Q: A methionine on a helix, with other hydrophobic side chains and some glutamates nearby, marks this site on acyl carrier protein from an uncultured Draconibacterium species. The binder is a nanobody, and both chains are numbered sequentially, without an antibody scheme.

Target: MTTTEQTQKIRDFLINHIGSDKFSDKEDLFKQGLVNSLFAMELVNFIETEFGFEISNEDLKLDNFRSVDALNTLVLKNKN

Starting nanobody: QVQLVESGGGLVRTGGSLRLSCAASGSIRYAIRLKWYRQAPGLQREWIATIYFYRPPKYASSVEGRFTGSRENEETVYLYLNNLEPEDTAVYYCEVYLFMGVGGYWGQGTQVTVSS

A model of the two together, with the target as the first chain:
Amino acid sequence: MTTTEQTQKIRDFLINHIGSDKFSDKEDLFKQGLVNSLFAMELVNFIETEFGFEISNEDLKLDNFRSVDALNTLVLKNKN
Amino acid sequence: QVQLVESGGGLVRTGGSLRLSCAASGSIRYAIRLKWYRQAPGLQREWIATIYFYRPPKYASSVEGRFTGSRENEETVYLYLNNLEPEDTAVYYCEVYLFMGVGGYWGQGTQVTVSS
């Protein structure tokens, strides 16, 4: 899976939740009020199932889920 | 850090059933997953179940169809052990994964002993 395909899967999931594509890949989704911590649990589930890995305890922290860029970094860290 | 206490173990005959509980010292409402392990004397700790809150649980092949996990509330998860066999004799442990919290630790465990 290319980085472009990875990013688009993440963006599509977020767009479906937020109801808009009007956010950048660097934007802090929690600070902007676009997502909340309850949704973050769904986001963890999405990342684990879509990309086929378990996120470690160390990585289950908000900073890794704040933006598309952060999510991309988290996925790349756990891929071969 | 959430502390976990396993309980519900005991002595049962082959074919019997037990309900284990994993009780947390604080809320696990936002737990990503809870894992159950067991350790028989002289053996390495064995993963046996992962309880998710947003998808079906997963089980090791050695226990699939016999063990069922479920969430009771924001502080407690159960593991139902059915059709127990002597090979299920072990100390059982739980571990929790929390978003935004410190999880991942098991307690002292609870002993399950299955006699013939």
């Amino acid at each position: 899976m290319t980085t472009t395909e990875q990013t688009q899967k993440i963006r599509d999931f977020l767009i479906n939740h937020i109801g808009s594509d009007k956010f950048s890949d660097k934007e802090d989704l929690f600070k902007q009020g676009l997502v909340n911590s309850l949704f973050a649990m769904e986001l963890v589930n999405f990342i684990e199932t879509e990309f086929g890995f378990e996120i470690s305890n160390e990585d289950l922290k908000l900073d890794n889920f704040r933006s598309v860029d952060a999510l991309n970094t988290l996925v790349l860290k756990n891929k071969n | 850090q959430v502390q976990l206490v396993e309980s519900g173990g005991g002595l049962v005959r082959t074919g019997g059933s037990l309900r284990l509980s994993c009780a947390a010292s604080g809320s696990i409402r936002y737990a990503i997953r809870l894992k159950w392990y067991r350790q028989a004397p002289g053996l390495q700790r064995e993963w046996i179940a992962t309880i998710y809150f947003y998808r079906p649980p997963k089980y090791a092949s050695s226990v699939e169809g016999r063990f069922t996990g479920s969430r009771e509330n924001e502080e407690t998860v159960y593991l139902y052990l059915n059709n127990l066999e002597p090979e299920d004799t072990a100390v059982y442990y739980c571990e929790v994964y929390l978003f935004m919290g410190v999880g991942g630790y098991w307690g002292q465990g609870t002993q399950v002993t299955v006699s013939s």

What kind of evidence is there?

A: All structures and binding changes here are computed, not measured. Each step makes substitutions in the nanobody and is compared with the parent sequence, the best design up to that point.

Q: The first step is R to S at position 29 in CDR1 and Y to A at position 54 in CDR2. R29 grazes target M41, while Y54 rests against target M41 and N45. Tell me if this compromises binding.

A: No, predicted binding is intact, though no better, so the parent sequence stays. S29 still grazes M41, and A54 only brushes N45. The ring's packing seems dispensable in this setting.

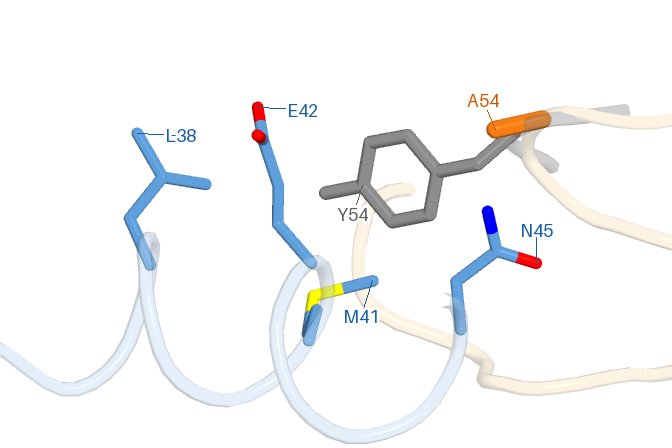
Y to A at position 54 near target M41 and N45, with the old side chain gray, the new one orange and target residues blue. The close-ups each come from a single predicted structure, whose polar contacts are dashed; the text counts only contacts that most of the models share.

Q: In CDR3, M100 lies against target L62 and makes a backbone-to-backbone hydrogen bond with target L60. With M to G at position 100, does the variant bind less well?

A: No, just as well in the model, and the parent sequence is unchanged. G100 gives up the L62 contact but keeps the hydrogen bond, which needs no side chain and may be what matters here.

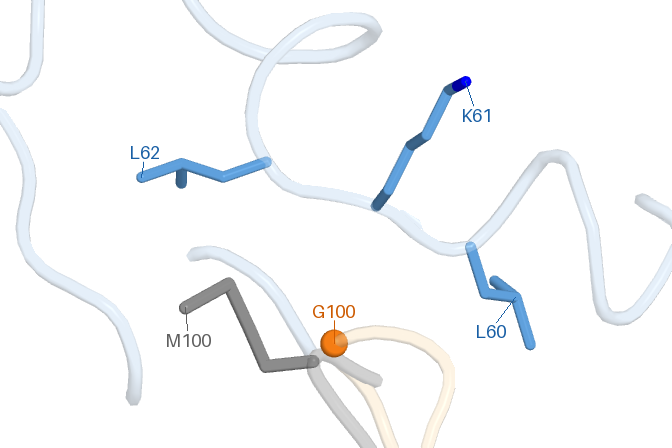
M to G at position 100, with target L60, K61 and L62.

Q: Y97 in CDR3 leans on target N57 and L60. Would Y to S at position 97 disrupt binding?

A: No, it enhances predicted binding and is carried forward. S97 hydrogen-bonds to N57, as binder E95 now does too, and binder F99 gains contact with target K61. A small hydroxyl probably suits the asparagine's amide better than a bulky ring does.

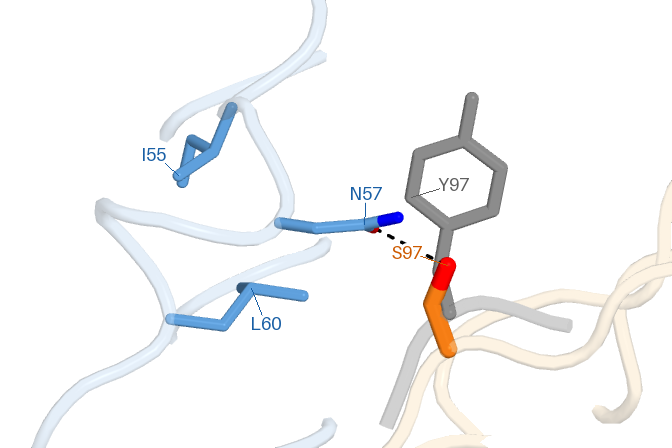
Y to S at position 97, with target I55, N57 and L60.

Q: Take M to G at position 100, G to A at position 101 and V to S at position 102. Of these CDR3 residues, only M100 has steady contacts, with target L60 and L62. Would the variant bind better or worse?

A: Better, by prediction, and all three join the parent sequence. G100 keeps the backbone bond, A101 brushes target N57 and L60, S102 has no steady partner, and binder F99 loses its contact with target K61. These contacts don't explain the gain, and no single substitution can be credited.

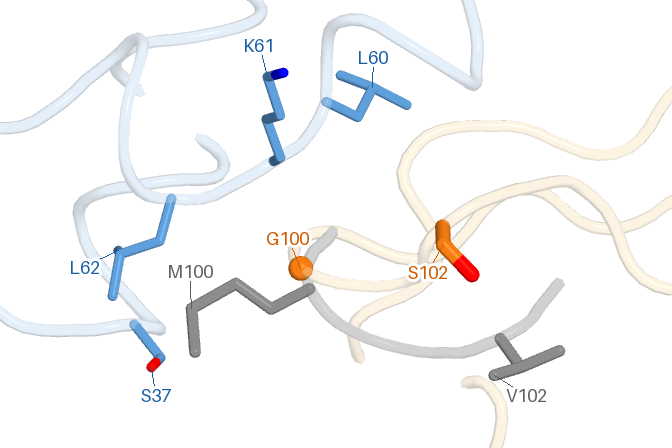
M to G at position 100 and V to S at position 102, with target L60, K61 and L62.

Q: G103 and G104 in CDR3 both skim target N57. Tell me if G to Y at position 103 with G to S at position 104 compromises binding.

A: No, computed binding is about level, and neither is kept. Y103 still only skims N57, while S104 hydrogen-bonds to it. Another bond may add little where the amide already has partners.

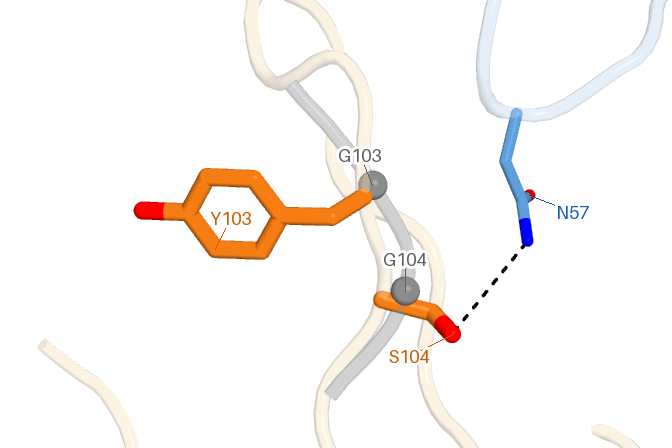
G to Y at position 103 and G to S at position 104, with target N57.

Q: R55 in CDR2 forms a salt bridge with target E48, hydrogen-bonds to target N45 and lies along E48 and T49. Does R to G at position 55 give a variant that binds less well?

A: Yes, less well in the prediction, so R55 stays. G55 has no lasting contact, although binder F99 picks up target L60. Losing the charge pair and the long side chain along this helix is the likely cost.

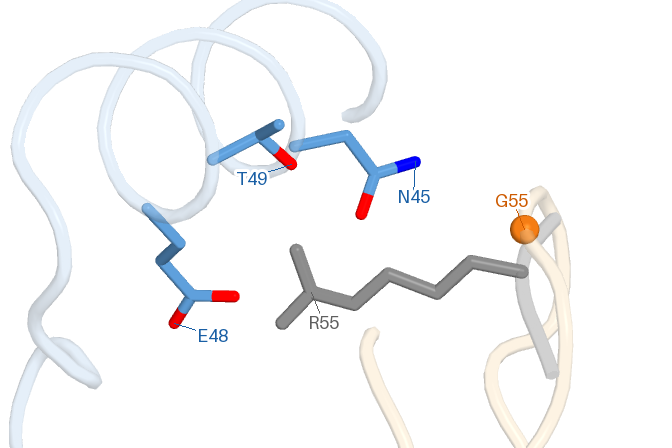
R to G at position 55, with target N45, E48 and T49.

Q: Next come R to Y at position 33, G to S at position 100 and G to P at position 103. R33 in CDR1 forms salt bridges with target E48 and E54, and hydrogen-bonds to target N57 and the I55 backbone. G100 bonds to target L60, and G103 skims N57. Would these disrupt binding?

A: Yes, predicted binding is severely disrupted, and they are dropped. The model cannot place the variant reliably, so its contacts are unknown. Removing the positive charge between the glutamates is a plausible cause, but the loop substitutions could contribute.

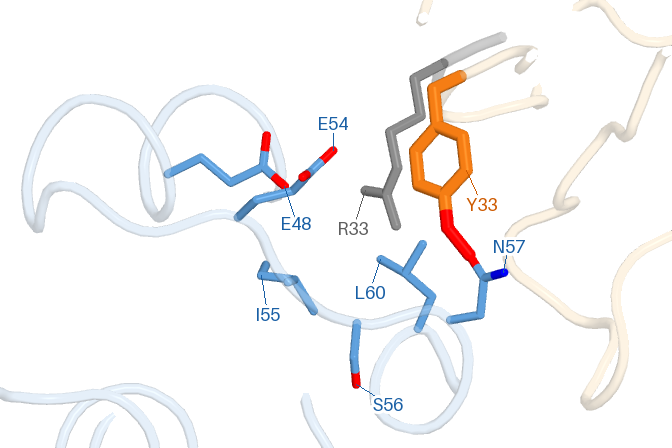
R to Y at position 33, with target E48, E54, I55 and N57.

Q: Pair R to Y at position 33 with G to P at position 100 instead, starting from the same salt bridges and backbone bond. Better or worse than the parent sequence?

A: Far worse, as computed, again without a trustworthy pose, and neither is kept. The shared loss of R33 points toward that arginine without isolating it. Proline also lacks a backbone NH and could upset the bond to target L60.

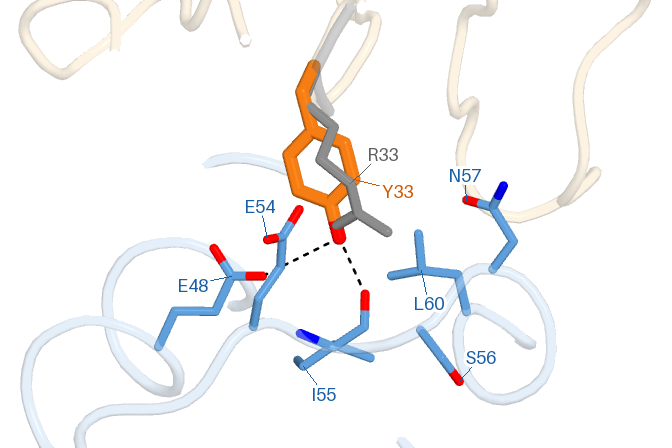
R to Y at position 33, with target E48, E54, I55 and N57.

Q: P56 in CDR2 has no lasting contact with the target. Tell me if P to D at position 56 compromises binding.

A: No, modelled binding is about the same, and the parent sequence stands. D56 finds no partner either, so its charge probably faces solvent.

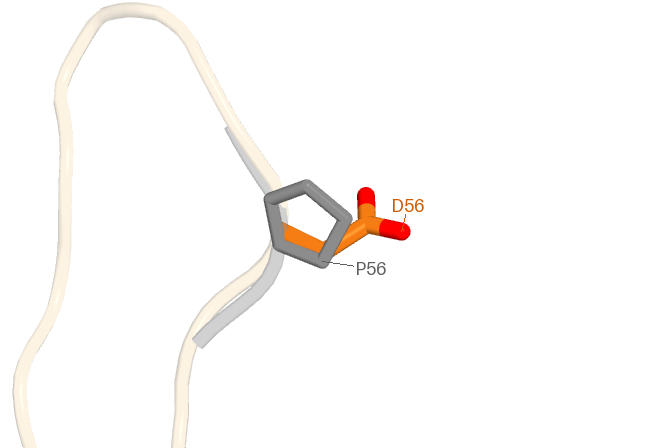
P to D at position 56, with no target residue close enough to draw.

Q: Consider Y to F at position 54 and F to S at position 99. Y54 touches target M41, while F99 in CDR3 nestles among target F30, A40, V44, L62 and F65. Does this variant bind less well?

A: Yes, far less well by prediction, with no dependable pose, so it is discarded. Position 54 tolerates alanine in the first step, which makes S99 the likelier culprit: a small polar side chain cannot fill that hydrophobic pocket.

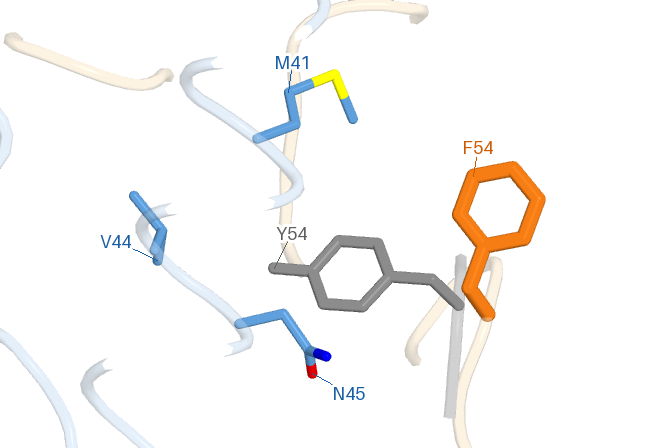
Y to F at position 54, with the variant laid onto the earlier design's pose beside target M41, V44 and N45.

Q: Now try Y to K at position 52, L to G at position 98 and G to D at position 104. Contacts are light: Y52 in CDR2 with target E48 and E54, L98 with target L60, and G104 with target N57. Would this disrupt binding?

A: Yes, predicted binding falls sharply, no convincing pose emerges, and none is retained. Such light contacts don't explain the loss. Y52 or L98 might support the shape of the binding loops.

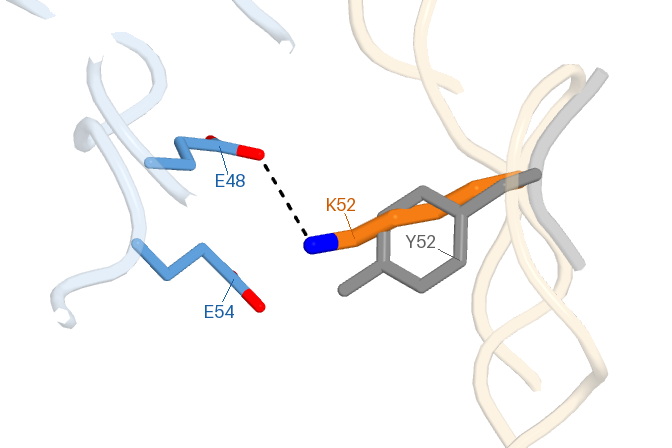
Y to K at position 52, with target E48 and E54.

Q: I32 in CDR1 sits against target M41, V44 and L60, and G103 skims target N57. Would I to V at position 32 with G to E at position 103 bind better or worse?

A: Better, in the model, and both enter the parent sequence. V32 keeps V44 and L60 but lets go of M41, and E103 merely skims N57. The shorter side chain may fit more comfortably, but the contacts show no clear cause, and either substitution could be responsible.

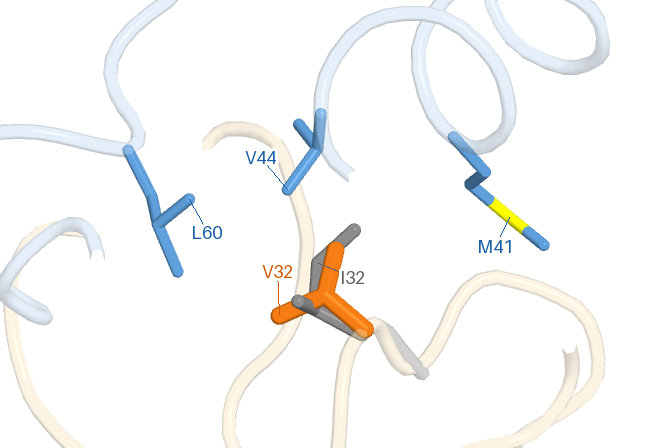
I to V at position 32, with target M41, V44 and L60.

Q: In this parent sequence R55 still engages target N45, E48 and T49. Tell me if R to G at position 55 compromises binding here.

A: Yes, the predicted loss is large, and R55 remains. G55 just brushes N45. Binder Y52 gains contact with N45 and a hydrogen bond to E48, but binder Y30, R33 and Y54 lose target L38, N57 and N45 respectively. The arginine appears to steady the wider interface.

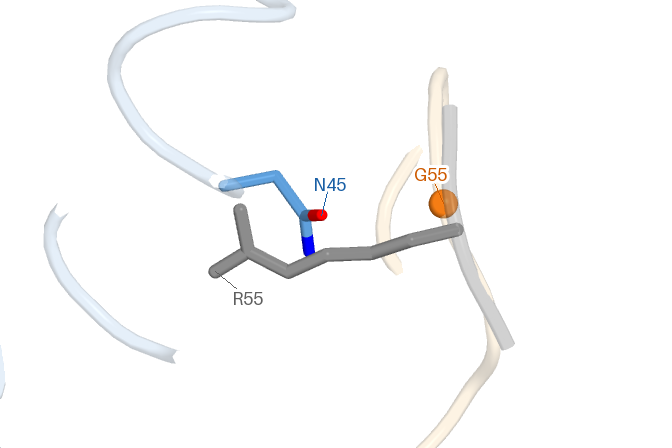
R to G at position 55 near target N45, with the old binder laid onto the new pose.

Q: Y52 lightly touches target E48 and E54, and G104 skims target N57. With Y to I at position 52 and G to T at position 104, does the variant bind less well?

A: Yes, much less well as modelled, and both are set aside. I52 grazes target N45 and T104 presses against N57, while binder E95 loses its bond to N57. Binder R55 trades its packing against target E48 and T49 for N45 contact and a hydrogen bond to T49. Either substitution may be displacing useful neighbors.

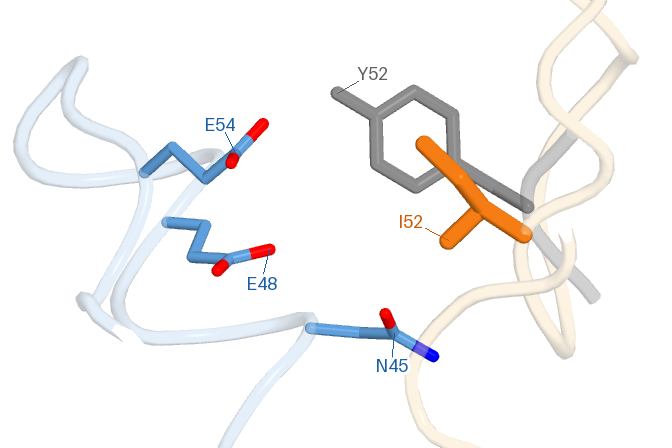
Y to I at position 52, with target N45, E48 and E54.

Q: F99 sits among target A40, V44, L62 and F65, and A101 brushes target N57, L60 and K61. Would F to W at position 99 with A to I at position 101 disrupt binding?

A: Yes, computed binding is badly disrupted, so the parent sequence holds. W99 reaches the same pocket residues and I101 brushes N57 and L60, but binder V32 loses target V44. Extra bulk at either position may keep the surfaces from closing.

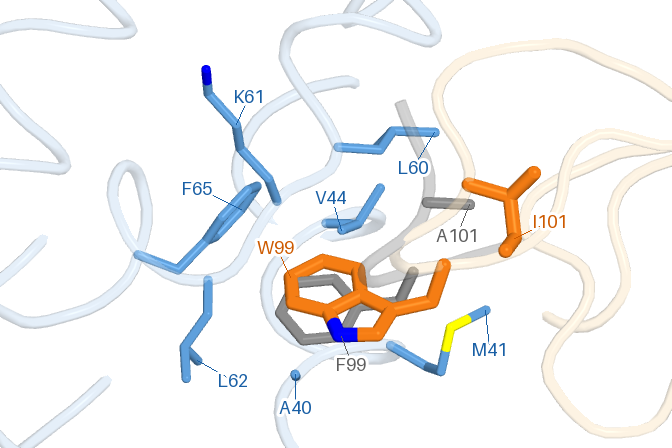
F to W at position 99 and A to I at position 101, with target A40, V44, L60, L62 and F65.

Q: Combine R to S at position 29, Y to A at position 54 and K to L at position 58. R29 grazes target L38 and M41, Y54 rests against target M41 and N45, and K58 in CDR2 has no steady partner. Better or worse?

A: Worse, by prediction, and none is adopted. S29 grazes M41, A54 brushes N45, L58 stays out of contact, and binder Y30 loses L38 and M41. The first two are neutral together in the starting design, so either L58 is costly or this parent sequence depends more on packing around M41.

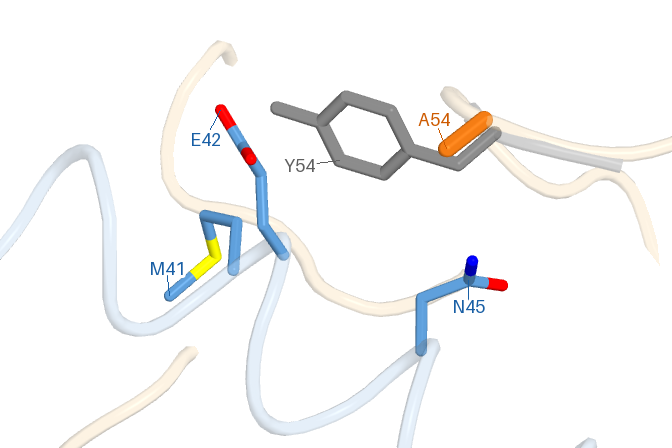
Y to A at position 54, with target M41, E42 and N45.

Q: Y30 in CDR1 covers target L38 and M41, and R55 engages target N45, E48 and T49. Tell me if Y to N at position 30 with R to G at position 55 compromises binding.

A: Yes, predicted binding is compromised, and neither is kept. N30 only grazes M41, and G55 only N45. Binder Y52 again reaches N45 and E48, Y54 shifts from N45 to L38, and R33 loses target N57. Removing R55 is costly by itself, so N30 cannot be judged harmful from this.

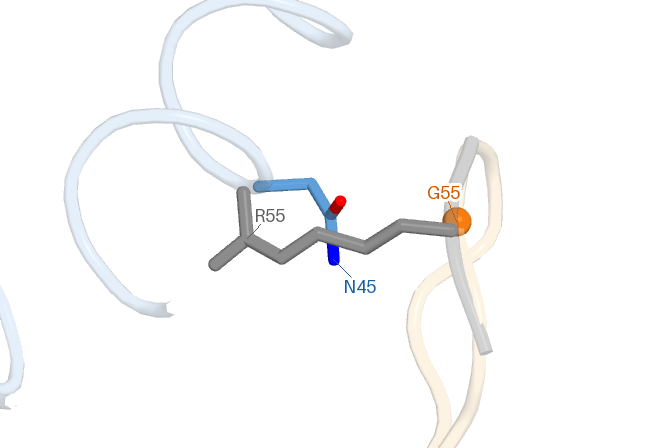
R to G at position 55 near target N45, with the old binder laid onto the new pose.

Q: Which design comes out best overall?

A: The one carrying V32, S97, G100, A101, S102 and E103. It is predicted to bind far better than the start, with moderate confidence in the modelled interface.

Final nanobody: QVQLVESGGGLVRTGGSLRLSCAASGSIRYAVRLKWYRQAPGLQREWIATIYFYRPPKYASSVEGRFTGSRENEETVYLYLNNLEPEDTAVYYCEVSLFGASEGYWGQGTQVTVSS

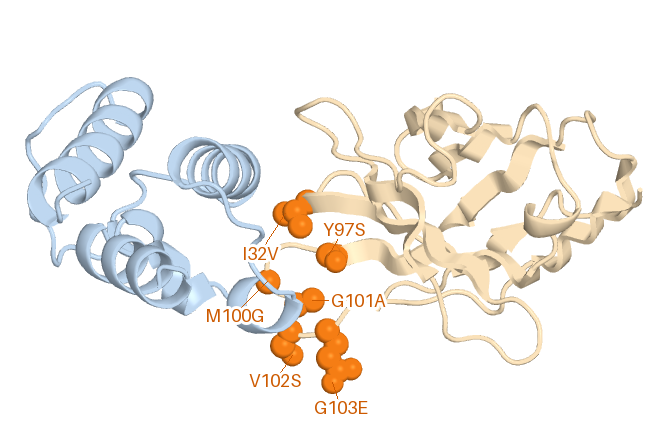
The final complex, with the target pale blue, the binder pale orange and side chains that differ from the start as orange spheres.

Q: What does this target want from a binder?

A: The predictions favor phenylalanine at binder position 99, in the pocket of target A40, V44, L62 and F65, with V32 against target V44 and L60, and Y30 and Y54 around target M41. They favor positive charge facing the glutamates: binder R55 at E48, R33 at E48 and E54, and K35 at E54. Target N57 suits polar partners, binder S97 and E95, while position 100 needs only its backbone to bond with target L60.

They argue most directly against removing R55 or keeping tyrosine at 97. Replacing R33 or Y52, and shrinking or enlarging F99, also look unfavorable, though that evidence comes only from combined substitutions.